A protein surface that mixes hydrophobic side chains with acidic and basic ones sets a binder two tasks at once. It must cover the nonpolar groups closely, and it must offer a partner to any charge that it strips of water. This problem was posed here by the MH1 domain of human Mothers against decapentaplegic homolog 6 (SMAD6), and the binder was a nanobody.

Target sequence: AALEPAGGGRSREARSRLLLLEQELKTVTYSLLKRLKERSLDTLLEAVESRGGVPGGCVLVPRADLRLGGQPAPPQLLLGRLFRWPDLQHAVELKPLCGCHSFAAAADGPTVCCNPYHFSRLCGPESP

Starting nanobody: DVQLVESGGGLVQPGGSLRLSCAASGFTFDITRMGWFRQAPGKEREFIGAIRWSDGSPYYAVSEKGRFTISRDNSKNTLYLQMNSLRPEDTAVYYCAARDLRRDQGRFEFREYWGQGTLVTVSS

Predicted complex (target, then binder):
């Protein structure tokens, strides 16, 4: 008879928890994306698919009181975490590039750019 | 239903050129772009570039160094990938893809259509 692999319970529970956290991120982020105009979605997808080869213009969204795991998760954090930096925790880690709307805009202004290729990260690994 | 059929792969010497074709049929009005991907043995599938179907404007991955050109021929419903200055690291299965982006009130949906692939081998 074939030998069964030893022990996988904790590893399966850890993978299940990671999948749950990934699902929450996707759910919250997709709630934001479903309200974008078609041209804005095209801009975002081109930036993501090209991995920055075509960063495109700003993708402006209203500031919203969105949460991830009970913590504030502004749009640039959600998109940055989902598409570029899976370990991104806080929006203060992000610095807008000088051509981005968010570079010049007031921090409490009504809109923010959520294009992840319009930001740099102060410290941390890039997504593969 | 969208069907995509790649052709034009084969064996080519380093420094050579090759043009791949992707014959498309069954288009819908929802197709927003078509593009090329490749997958070398043991590696993840890699985006090469795409063209917006509505206006023909191309865009390319950052890793693309200007050796590849994407074009289309609307009269033949065919997308092309012109590859120049080929190197052994360009050896891969090349795939054509069409992407459709739909929204509805409850969901954001992204549909993909893929061809079967065509093998390109660059070897001396």
């Amino acid at each position: 008879a074939a030998l069964e692999p030893a022990g996988g319970g904790r590893s399966r529970e850890a993978r299940s928890r990671l999948l749950l956290l990934e699902q929450e991120l996707k759910t919250v982020t997709y709630s934001l994306l479903k309200r974008l105009k078609e041209r804005s979605l095209d801009t975002l997808l081109e930036a993501v698919e090209s991995r920055g080869g075509v960063p495109g213009g700003c993708v402006l969204v209203p500031r919203a009181d969105l949460r991830l795991g009970g913590q504030p998760a502004p749009p640039q954090l959600l998109l940055g975490r989902l598409f570029r930096w899976p370990d991104l925790q806080h929006a203060v880690e992000l610095k807008p590039l000088c051509g981005c709307h968010s570079f010049a805009a007031a921090a409490d202004g009504p809109t923010v750019c959520c294009n992840p290729y319009h930001f740099s990260r102060l410290c941390g690994p890039e997504s593969p | 239903d969208v069907q995509l059929v790649e052709s034009g792969g084969g064996l080519v010497q380093p420094g050579g050129s090759l043009r791949l074709s992707c014959a498309a049929s069954g288009f819908t009005f929802d197709i927003t772009r078509m593009g090329w991907f490749r997958q070398a043995p043991g590696k993840e599938r890699e985006f090469i570039g795409a063209i917006r179907w509505s206006d023909g404007s191309p865009y390319y991955a950052v890793s693309e160094k200007g050796r590849f050109t994407i074009s289309r021929d609307n009269s033949k419903n065919t997308l092309y990938l012109q590859m120049n200055s080929l190197r052994p690291e360009d050896t891969a299965v090349y795939y054509c893809a069409a992407r459709d982006l739909r929204r509805d009130q409850g969901r954001f949906e992204f549909r993909e259509y893929w061809g079967q692939g065509t093998l390109v081998t660059v070897s001396s």

All structures and outcomes described here were computed, and none was measured. Residues are numbered sequentially along each chain, without an antibody numbering scheme. Each design was made from the best one so far, called the working design. At first this was the starting nanobody, which could not be placed on the target with confidence.

## Design 1

With Tyr59→Ala, Arg99→Lys, Gln105→Tyr and Phe110→Asn included, the binder was predicted to underperform the working design. The first edit lay in CDR2, the second of the three binding loops, and the others in CDR3. Together they removed two aromatic rings, added one and exchanged one positive side chain for another. Neither binder had a reliable position on the target, so contacts could not explain the decline. The edits were discarded.

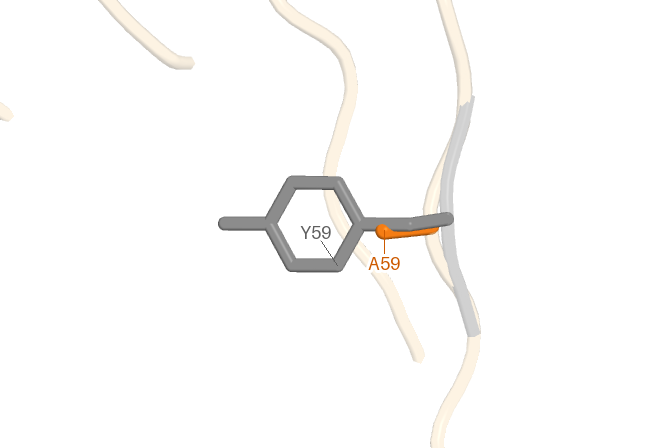
Binder edit Tyr59→Ala, with the old binder overlaid on the new pose, the old side chain gray and the new one orange; target residues, blue in close-ups, are too distant to appear. The close-ups each come from a single predicted structure, whose polar contacts are dashed; the text goes by what most predictions agree on, which may be fewer bonds.

## Design 2

The CDR3 edits Arg103→Asp and Gln105→Trp gave an improvement in predicted affinity over the working design. One reversed a charge and the other replaced an amide with a large ring. The binder now took up a defined position, yet neither new side chain touched the target consistently, which left the gain unexplained. Both edits were carried forward.

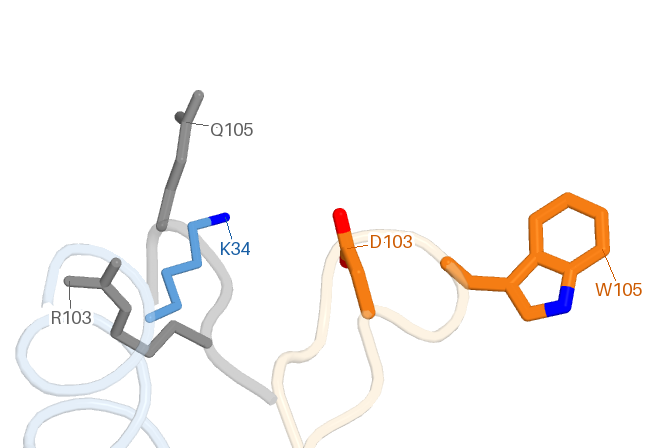
Binder edits Arg103→Asp and Gln105→Trp with target Lys34, the old binder overlaid on the new pose.

## Design 3

What Phe29→Ser, Ser54→Asp, Arg102→Ser and Glu112→Arg did to the binder was probably to lower its predicted affinity. Binder Phe29 in CDR1, and Arg102 and Glu112 in CDR3, had made no lasting contact. Ser54 in CDR2, however, had rested against target Arg39 and hydrogen-bonded to target Asp42. An aspartate there may have been repelled by Asp42, although the edit was not tested alone and the new complex was uncertain. The working design was kept.

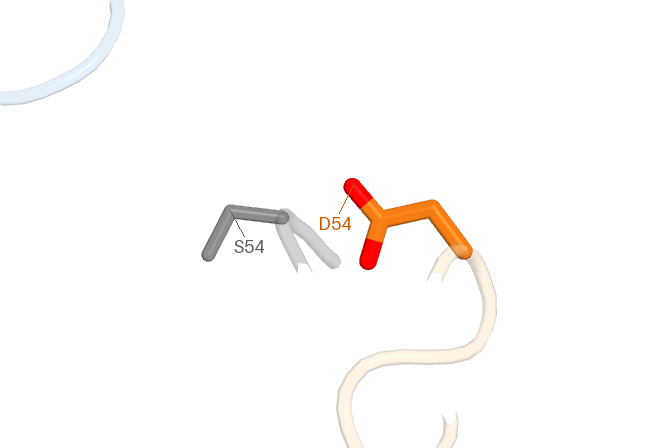
Binder edit Ser54→Asp, with the old binder overlaid on the new pose and no target residue near enough to draw.

## Design 4

The effect of Phe29→Ser, Ser54→Asp, Trp105→Phe and Glu112→Arg on modelled binding was detrimental. This design repeated three of the previous edits, but left binder Arg102 intact and shrank the ring at 105, which had no stable partner. The binder again lost its defined position. Suspicion therefore fell on the shared edits, including the aspartate introduced near target Asp42, and none was retained.

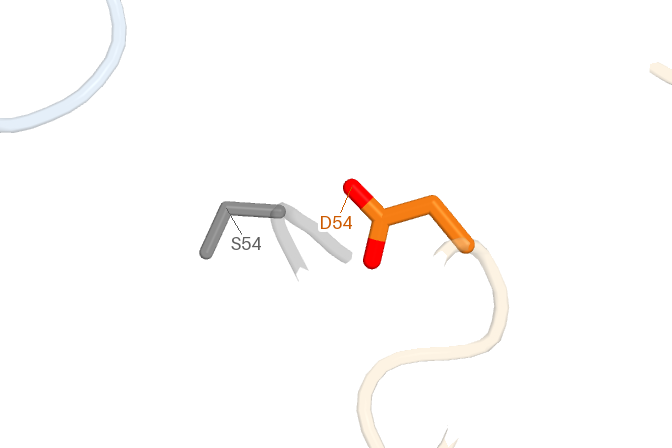
Binder edit Ser54→Asp in this design, with the old binder overlaid on the new pose and no target residue within drawing range.

## Design 5

Carrying Tyr59→Asn and Phe110→Trp, the nanobody was predicted to be a weaker binder than the working design. Binder Tyr59 had lain against target Glu46 and hydrogen-bonded to Glu49, while binder Phe110 had touched target Tyr30 and Leu45. The edits shortened one contacting side chain and enlarged the other, and no dependable arrangement replaced the old one. Either change could have been responsible, and the pair was set aside.

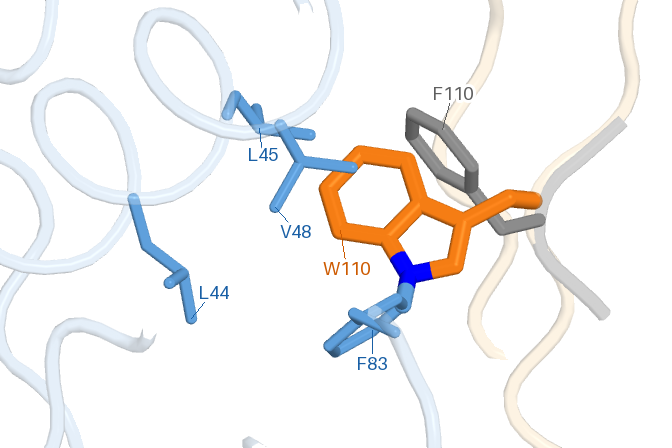
Binder edit Phe110→Trp with target Leu44, Leu45, Val48 and Phe83, the old binder overlaid on the new pose.

## Design 6

When Tyr59→Asn, Asp103→Arg, Phe110→Trp and Glu112→Ile were introduced, the predicted verdict for binding was a large improvement. The nanobody shifted on the target. Its Trp110 touched target Tyr30 and Leu45, as phenylalanine had, but also reached Val48, Phe83 and Glu49, hydrogen-bonding to the last. Binder Asn59 hydrogen-bonded to target Glu46 and touched Val54.

The restored binder Arg103 donated hydrogen bonds to the target backbone at Leu33, Lys34 and Leu36, and lay against Lys34 and Leu41. Binder Ile112 met target Glu49. Elsewhere, binder Arg33 in CDR1 left target Leu45 and moved its salt bridge from Glu49 to Glu46. The binder's framework Phe47 moved from target Glu49 to Val54, and its Arg52 came close to the like charge of target Arg39.

Since the edits at 59 and 110 had been unfavorable in design 5, the difference lay in Arg103, Ile112 or both. Each removed a negative charge, which plausibly helped CDR3 settle beside the target's acidic residues. All four edits entered the working design.

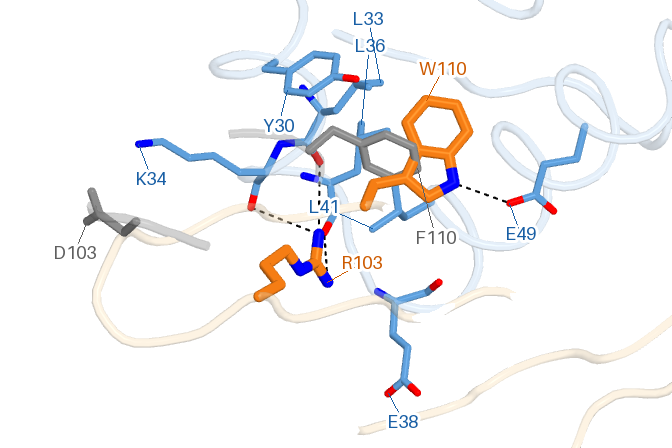
Binder edits Phe110→Trp and Asp103→Arg with target Tyr30, Leu33, Lys34, Leu36, Glu38, Leu41 and Glu49.

## Design 7

With Phe108→Gln and Trp110→Gln included, the binder was expected to fall far short of the working design. Its Phe108 had covered target Tyr30, Leu33, Lys34 and Leu41, next to the surface covered by its Trp110. Glutamine can form hydrogen bonds but has no broad nonpolar face, so the edits probably left this patch poorly covered. The binder could no longer be placed reliably, and both rings were kept.

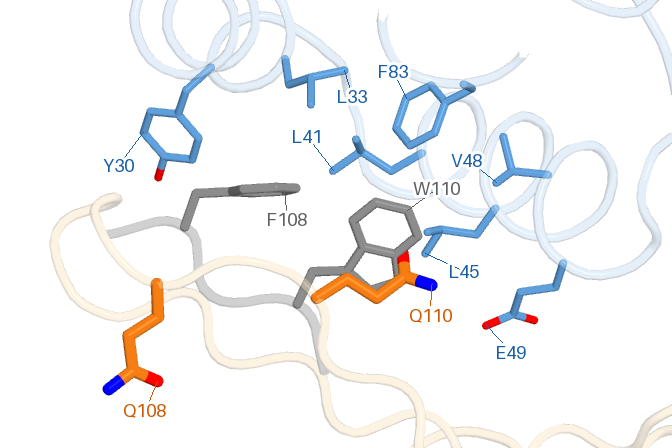
Binder edits Trp110→Gln and Phe108→Gln with target Tyr30, Leu33, Leu41, Leu45, Val48, Glu49 and Phe83.

## Design 8

The single edit Trp110→Phe brought a steep decline in predicted affinity from the working design. Phenylalanine still touched target Leu45 and Glu49, but lost Tyr30, Val48 and Phe83, and it had no ring NH to donate to Glu49. Nearby, binder Arg33 lost its salt bridge to target Asp42 and gained one to Glu49. This design isolated position 110 and suggested that the size of tryptophan, its hydrogen bond or both mattered in this setting. Trp110 stayed.

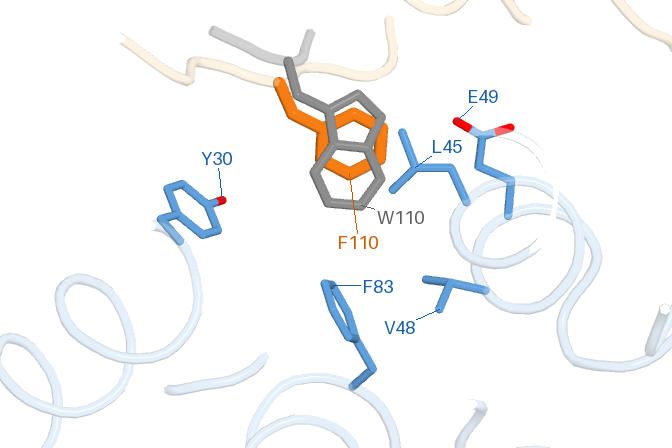
Binder edit Trp110→Phe with target Tyr30, Leu45, Val48, Glu49 and Phe83.

## Design 9

Together, Arg99→Asn and Phe108→Leu lowered the computed affinity sharply. Binder Arg99 had formed salt bridges with target Asp42 and Glu49 while lying against Leu45. Asparagine is short and neutral and could hardly have done the same, while leucine offered less surface than the ring at 108. The modelled complex became uncertain, and the two losses could not be separated. Neither edit was adopted.

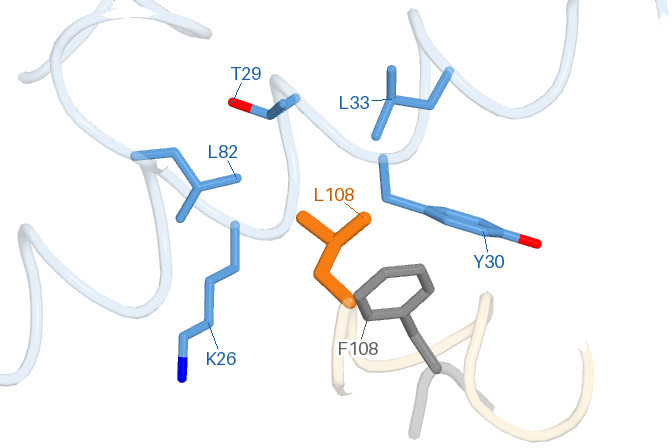
Binder edit Phe108→Leu with target Lys26, Thr29, Tyr30, Leu33 and Leu82, the old binder overlaid on the new pose.

## Design 10

The effect of Asn59→Phe, Arg99→Met, Arg103→Gln and Phe108→Ile on predicted binding was strongly detrimental. All four positions had contacted the target. The edits removed the amide that bonded to target Glu46, the charge that paired with Asp42 and Glu49, the arginine that held the target backbone, and the ring beside Tyr30. No trustworthy pose remained. Added hydrophobicity at 59 and 99 apparently could not make up for these losses, and the working design stood.

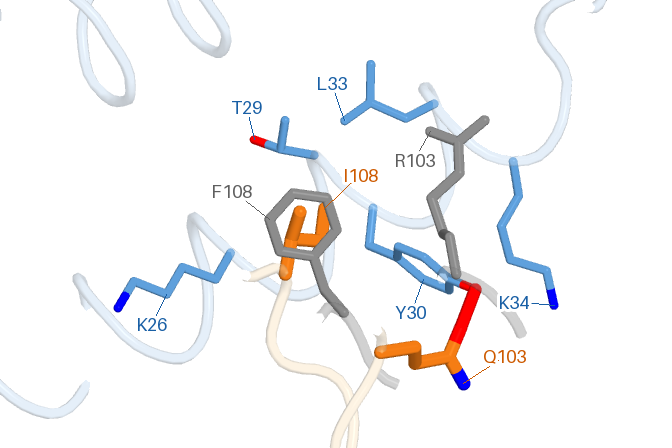
Binder edits Arg103→Gln and Phe108→Ile with target Lys26, Thr29, Tyr30, Leu33 and Lys34, the old binder overlaid on the new pose.

## Design 11

Carrying Asn59→Lys and Arg103→Asp, the nanobody was modelled as a far weaker binder than the working design. Lysine might have paired with target Glu46 in place of asparagine, but no reliable complex emerged. Aspartate's side chain could not donate the hydrogen bonds that binder Arg103 had made to the target backbone. Asp103 had been part of the gain in design 2, so any preference for arginine seemed to depend on the shifted pose. Both edits were dropped.

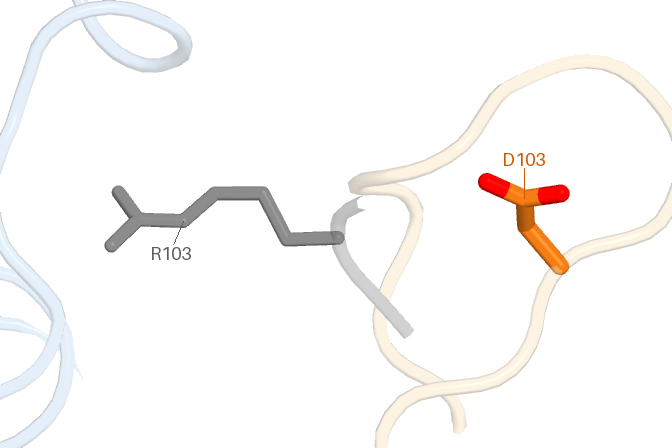
Binder edit Arg103→Asp, with the old binder overlaid on the new pose and no target residue close enough to show.

## Design 12

When Arg52→Gln and Phe108→Val were introduced, the computed verdict was severe impairment of binding. Binder Arg52 in CDR2 had sat near target Arg39 but had also formed a salt bridge with Asp42, so glutamine removed an attraction along with a possible repulsion. Valine was probably too small to cover the patch under binder Phe108. The binder's placement became doubtful, neither edit could be blamed alone, and neither was kept.

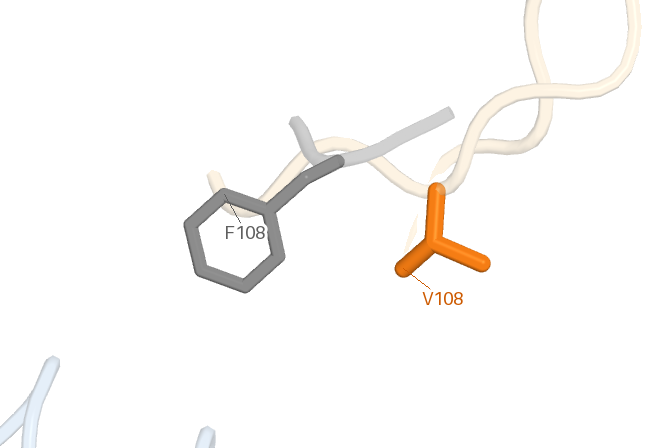
Binder edit Phe108→Val, with the old binder overlaid on the new pose and no target residue near enough to draw.

## Design 13

With Leu101→Ile included, the binder was predicted to track the working design closely. This CDR3 leucine had rested on target Leu41 and Leu45, whereas isoleucine only grazed Leu45. Binder Arg103 lost its hydrogen bond to target Leu33, but binder Val62 gained contact with target Gly53, and binder Arg52 was no longer close to target Arg39. These small changes may have cancelled out. Leu101 was retained.

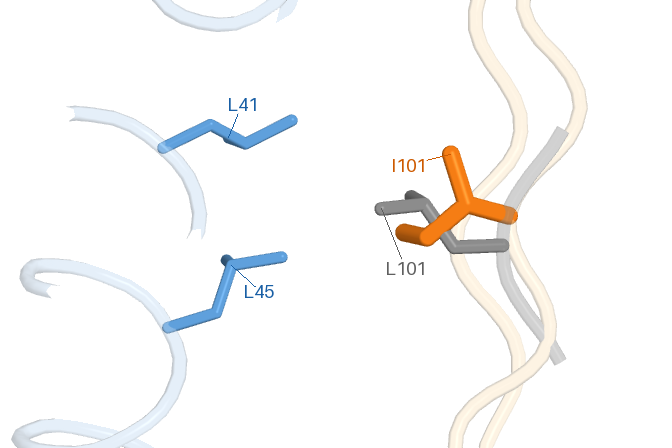
Binder edit Leu101→Ile with target Leu41 and Leu45.

## Design 14

The edits Thr32→Phe, Asn59→Tyr, Asp100→Met and Trp110→Phe gave a large decline in predicted affinity. Binder positions 32 in CDR1 and 100 in CDR3 had no persistent contact before or after. The pose shifted, and both Tyr59 and Arg33 of the binder returned to their earlier partner, target Glu49. Binder Phe110 lay against target Tyr30, Leu33 and Leu41, with a backbone hydrogen bond to Tyr30, but did not reach Val48 or Phe83. Judging from design 8, losing tryptophan could have been enough to cause the decline. The working design was unchanged.

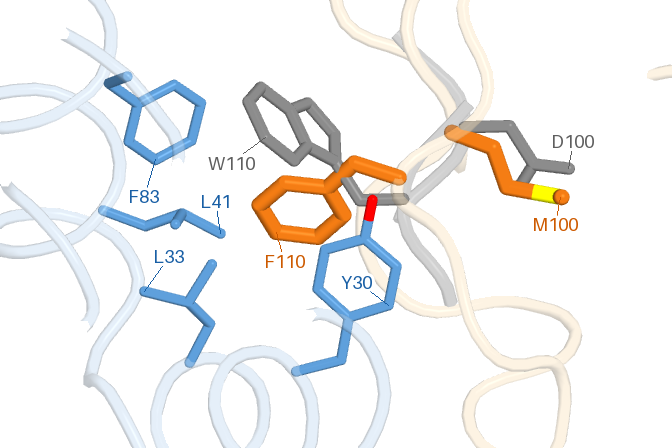
Binder edits Trp110→Phe and Asp100→Met with target Tyr30, Leu33, Leu41 and Phe83, the old binder overlaid on the new pose.

## Design 15

What Asn59→Glu, Phe108→Val, Trp110→Asn and Ile112→Arg did was to lower the expected affinity greatly. Both rings over the hydrophobic patch were removed, and a negative charge replaced the amide facing target Glu46. Arginine at 112 might have paired with target Glu49, which isoleucine had touched, but the complex was too uncertain to show it. Several of these edits could have contributed, and none was carried forward.

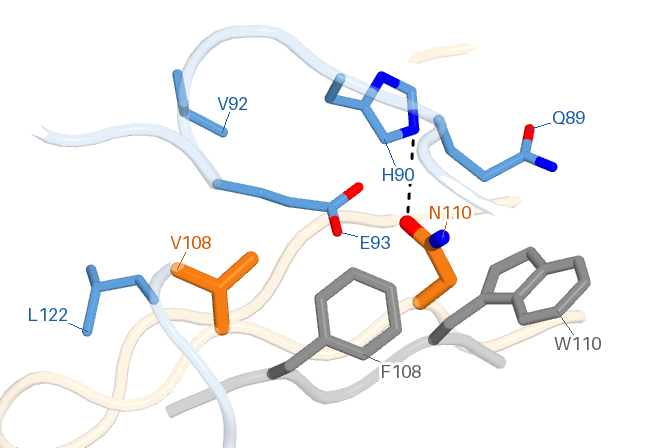
Binder edits Trp110→Asn and Phe108→Val with target Gln89, His90, Val92, Glu93 and Leu122, the old binder overlaid on the new pose.

## Design 16

The effect of Trp105→Lys on predicted binding was slightly favorable. Neither side chain at this CDR3 position held a lasting contact with the target, so the contacts did not explain the small gain. Lysine may simply have suited a position outside the interface better than a large hydrophobic ring. The edit was kept.

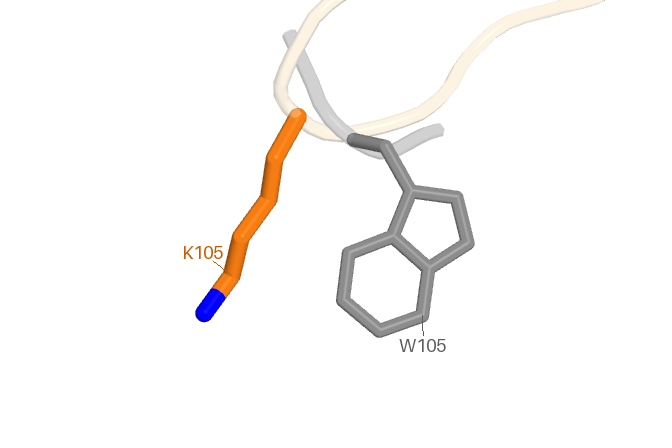
Binder edit Trp105→Lys, with no target residue close enough to show.

## What the target asks of a binder

Design 16 was the best overall and was predicted to bind far better than the start, with a confidently modelled interface. Its net edits were Tyr59→Asn, Gln105→Lys, Phe110→Trp and Glu112→Ile.

Final sequence: DVQLVESGGGLVQPGGSLRLSCAASGFTFDITRMGWFRQAPGKEREFIGAIRWSDGSPNYAVSEKGRFTISRDNSKNTLYLQMNSLRPEDTAVYYCAARDLRRDKGRFEWRIYWGQGTLVTVSS

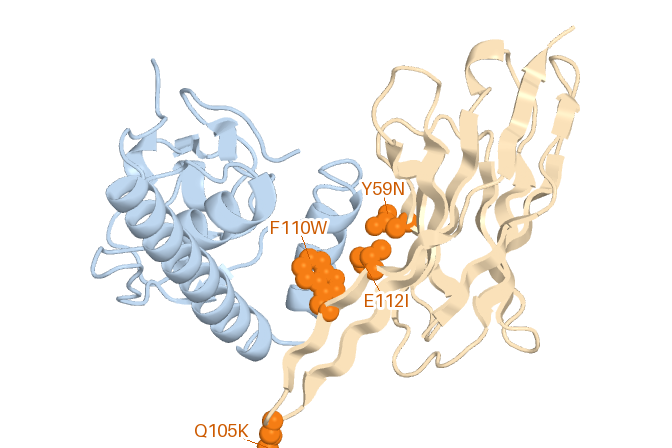
The whole final complex, with the target pale blue, the binder pale orange and the side chains that differ from the start as orange spheres.

The predictions favored a hydrophobic center supplied by CDR3. In the final complex, binder Trp110 covered target Leu45, Val48 and Phe83 and hydrogen-bonded to Glu49. It had the clearest support, although its benefit appeared only alongside Arg103 and Ile112. Binder Phe108 covered target Tyr30, Leu33, Lys34 and Leu41, and every design that replaced it fared far worse, though always with other edits present. Binder position 101, beside target Leu41 and Leu45, accepted either leucine or isoleucine.

Around this center, the predictions favored positive charges and hydrogen-bond donors. Binder Arg33, Arg52 and Arg99 between them paired with target Asp42, Glu46 and Glu49. The binder's compact Asn59 bonded to target Glu46, its Arg103 reached the backbone of target Leu36, and its uncharged Ile112 lay against target Glu49. Binder Phe47 touched target Ser50 and Val54, while binder Val62 made a backbone hydrogen bond with target Gly53.

The predictions argued against smaller or polar replacements for the binder's rings at 108 and 110. Less directly, since the edits came in groups, they argued against removing the interface arginines or placing acidic side chains opposite the target's own.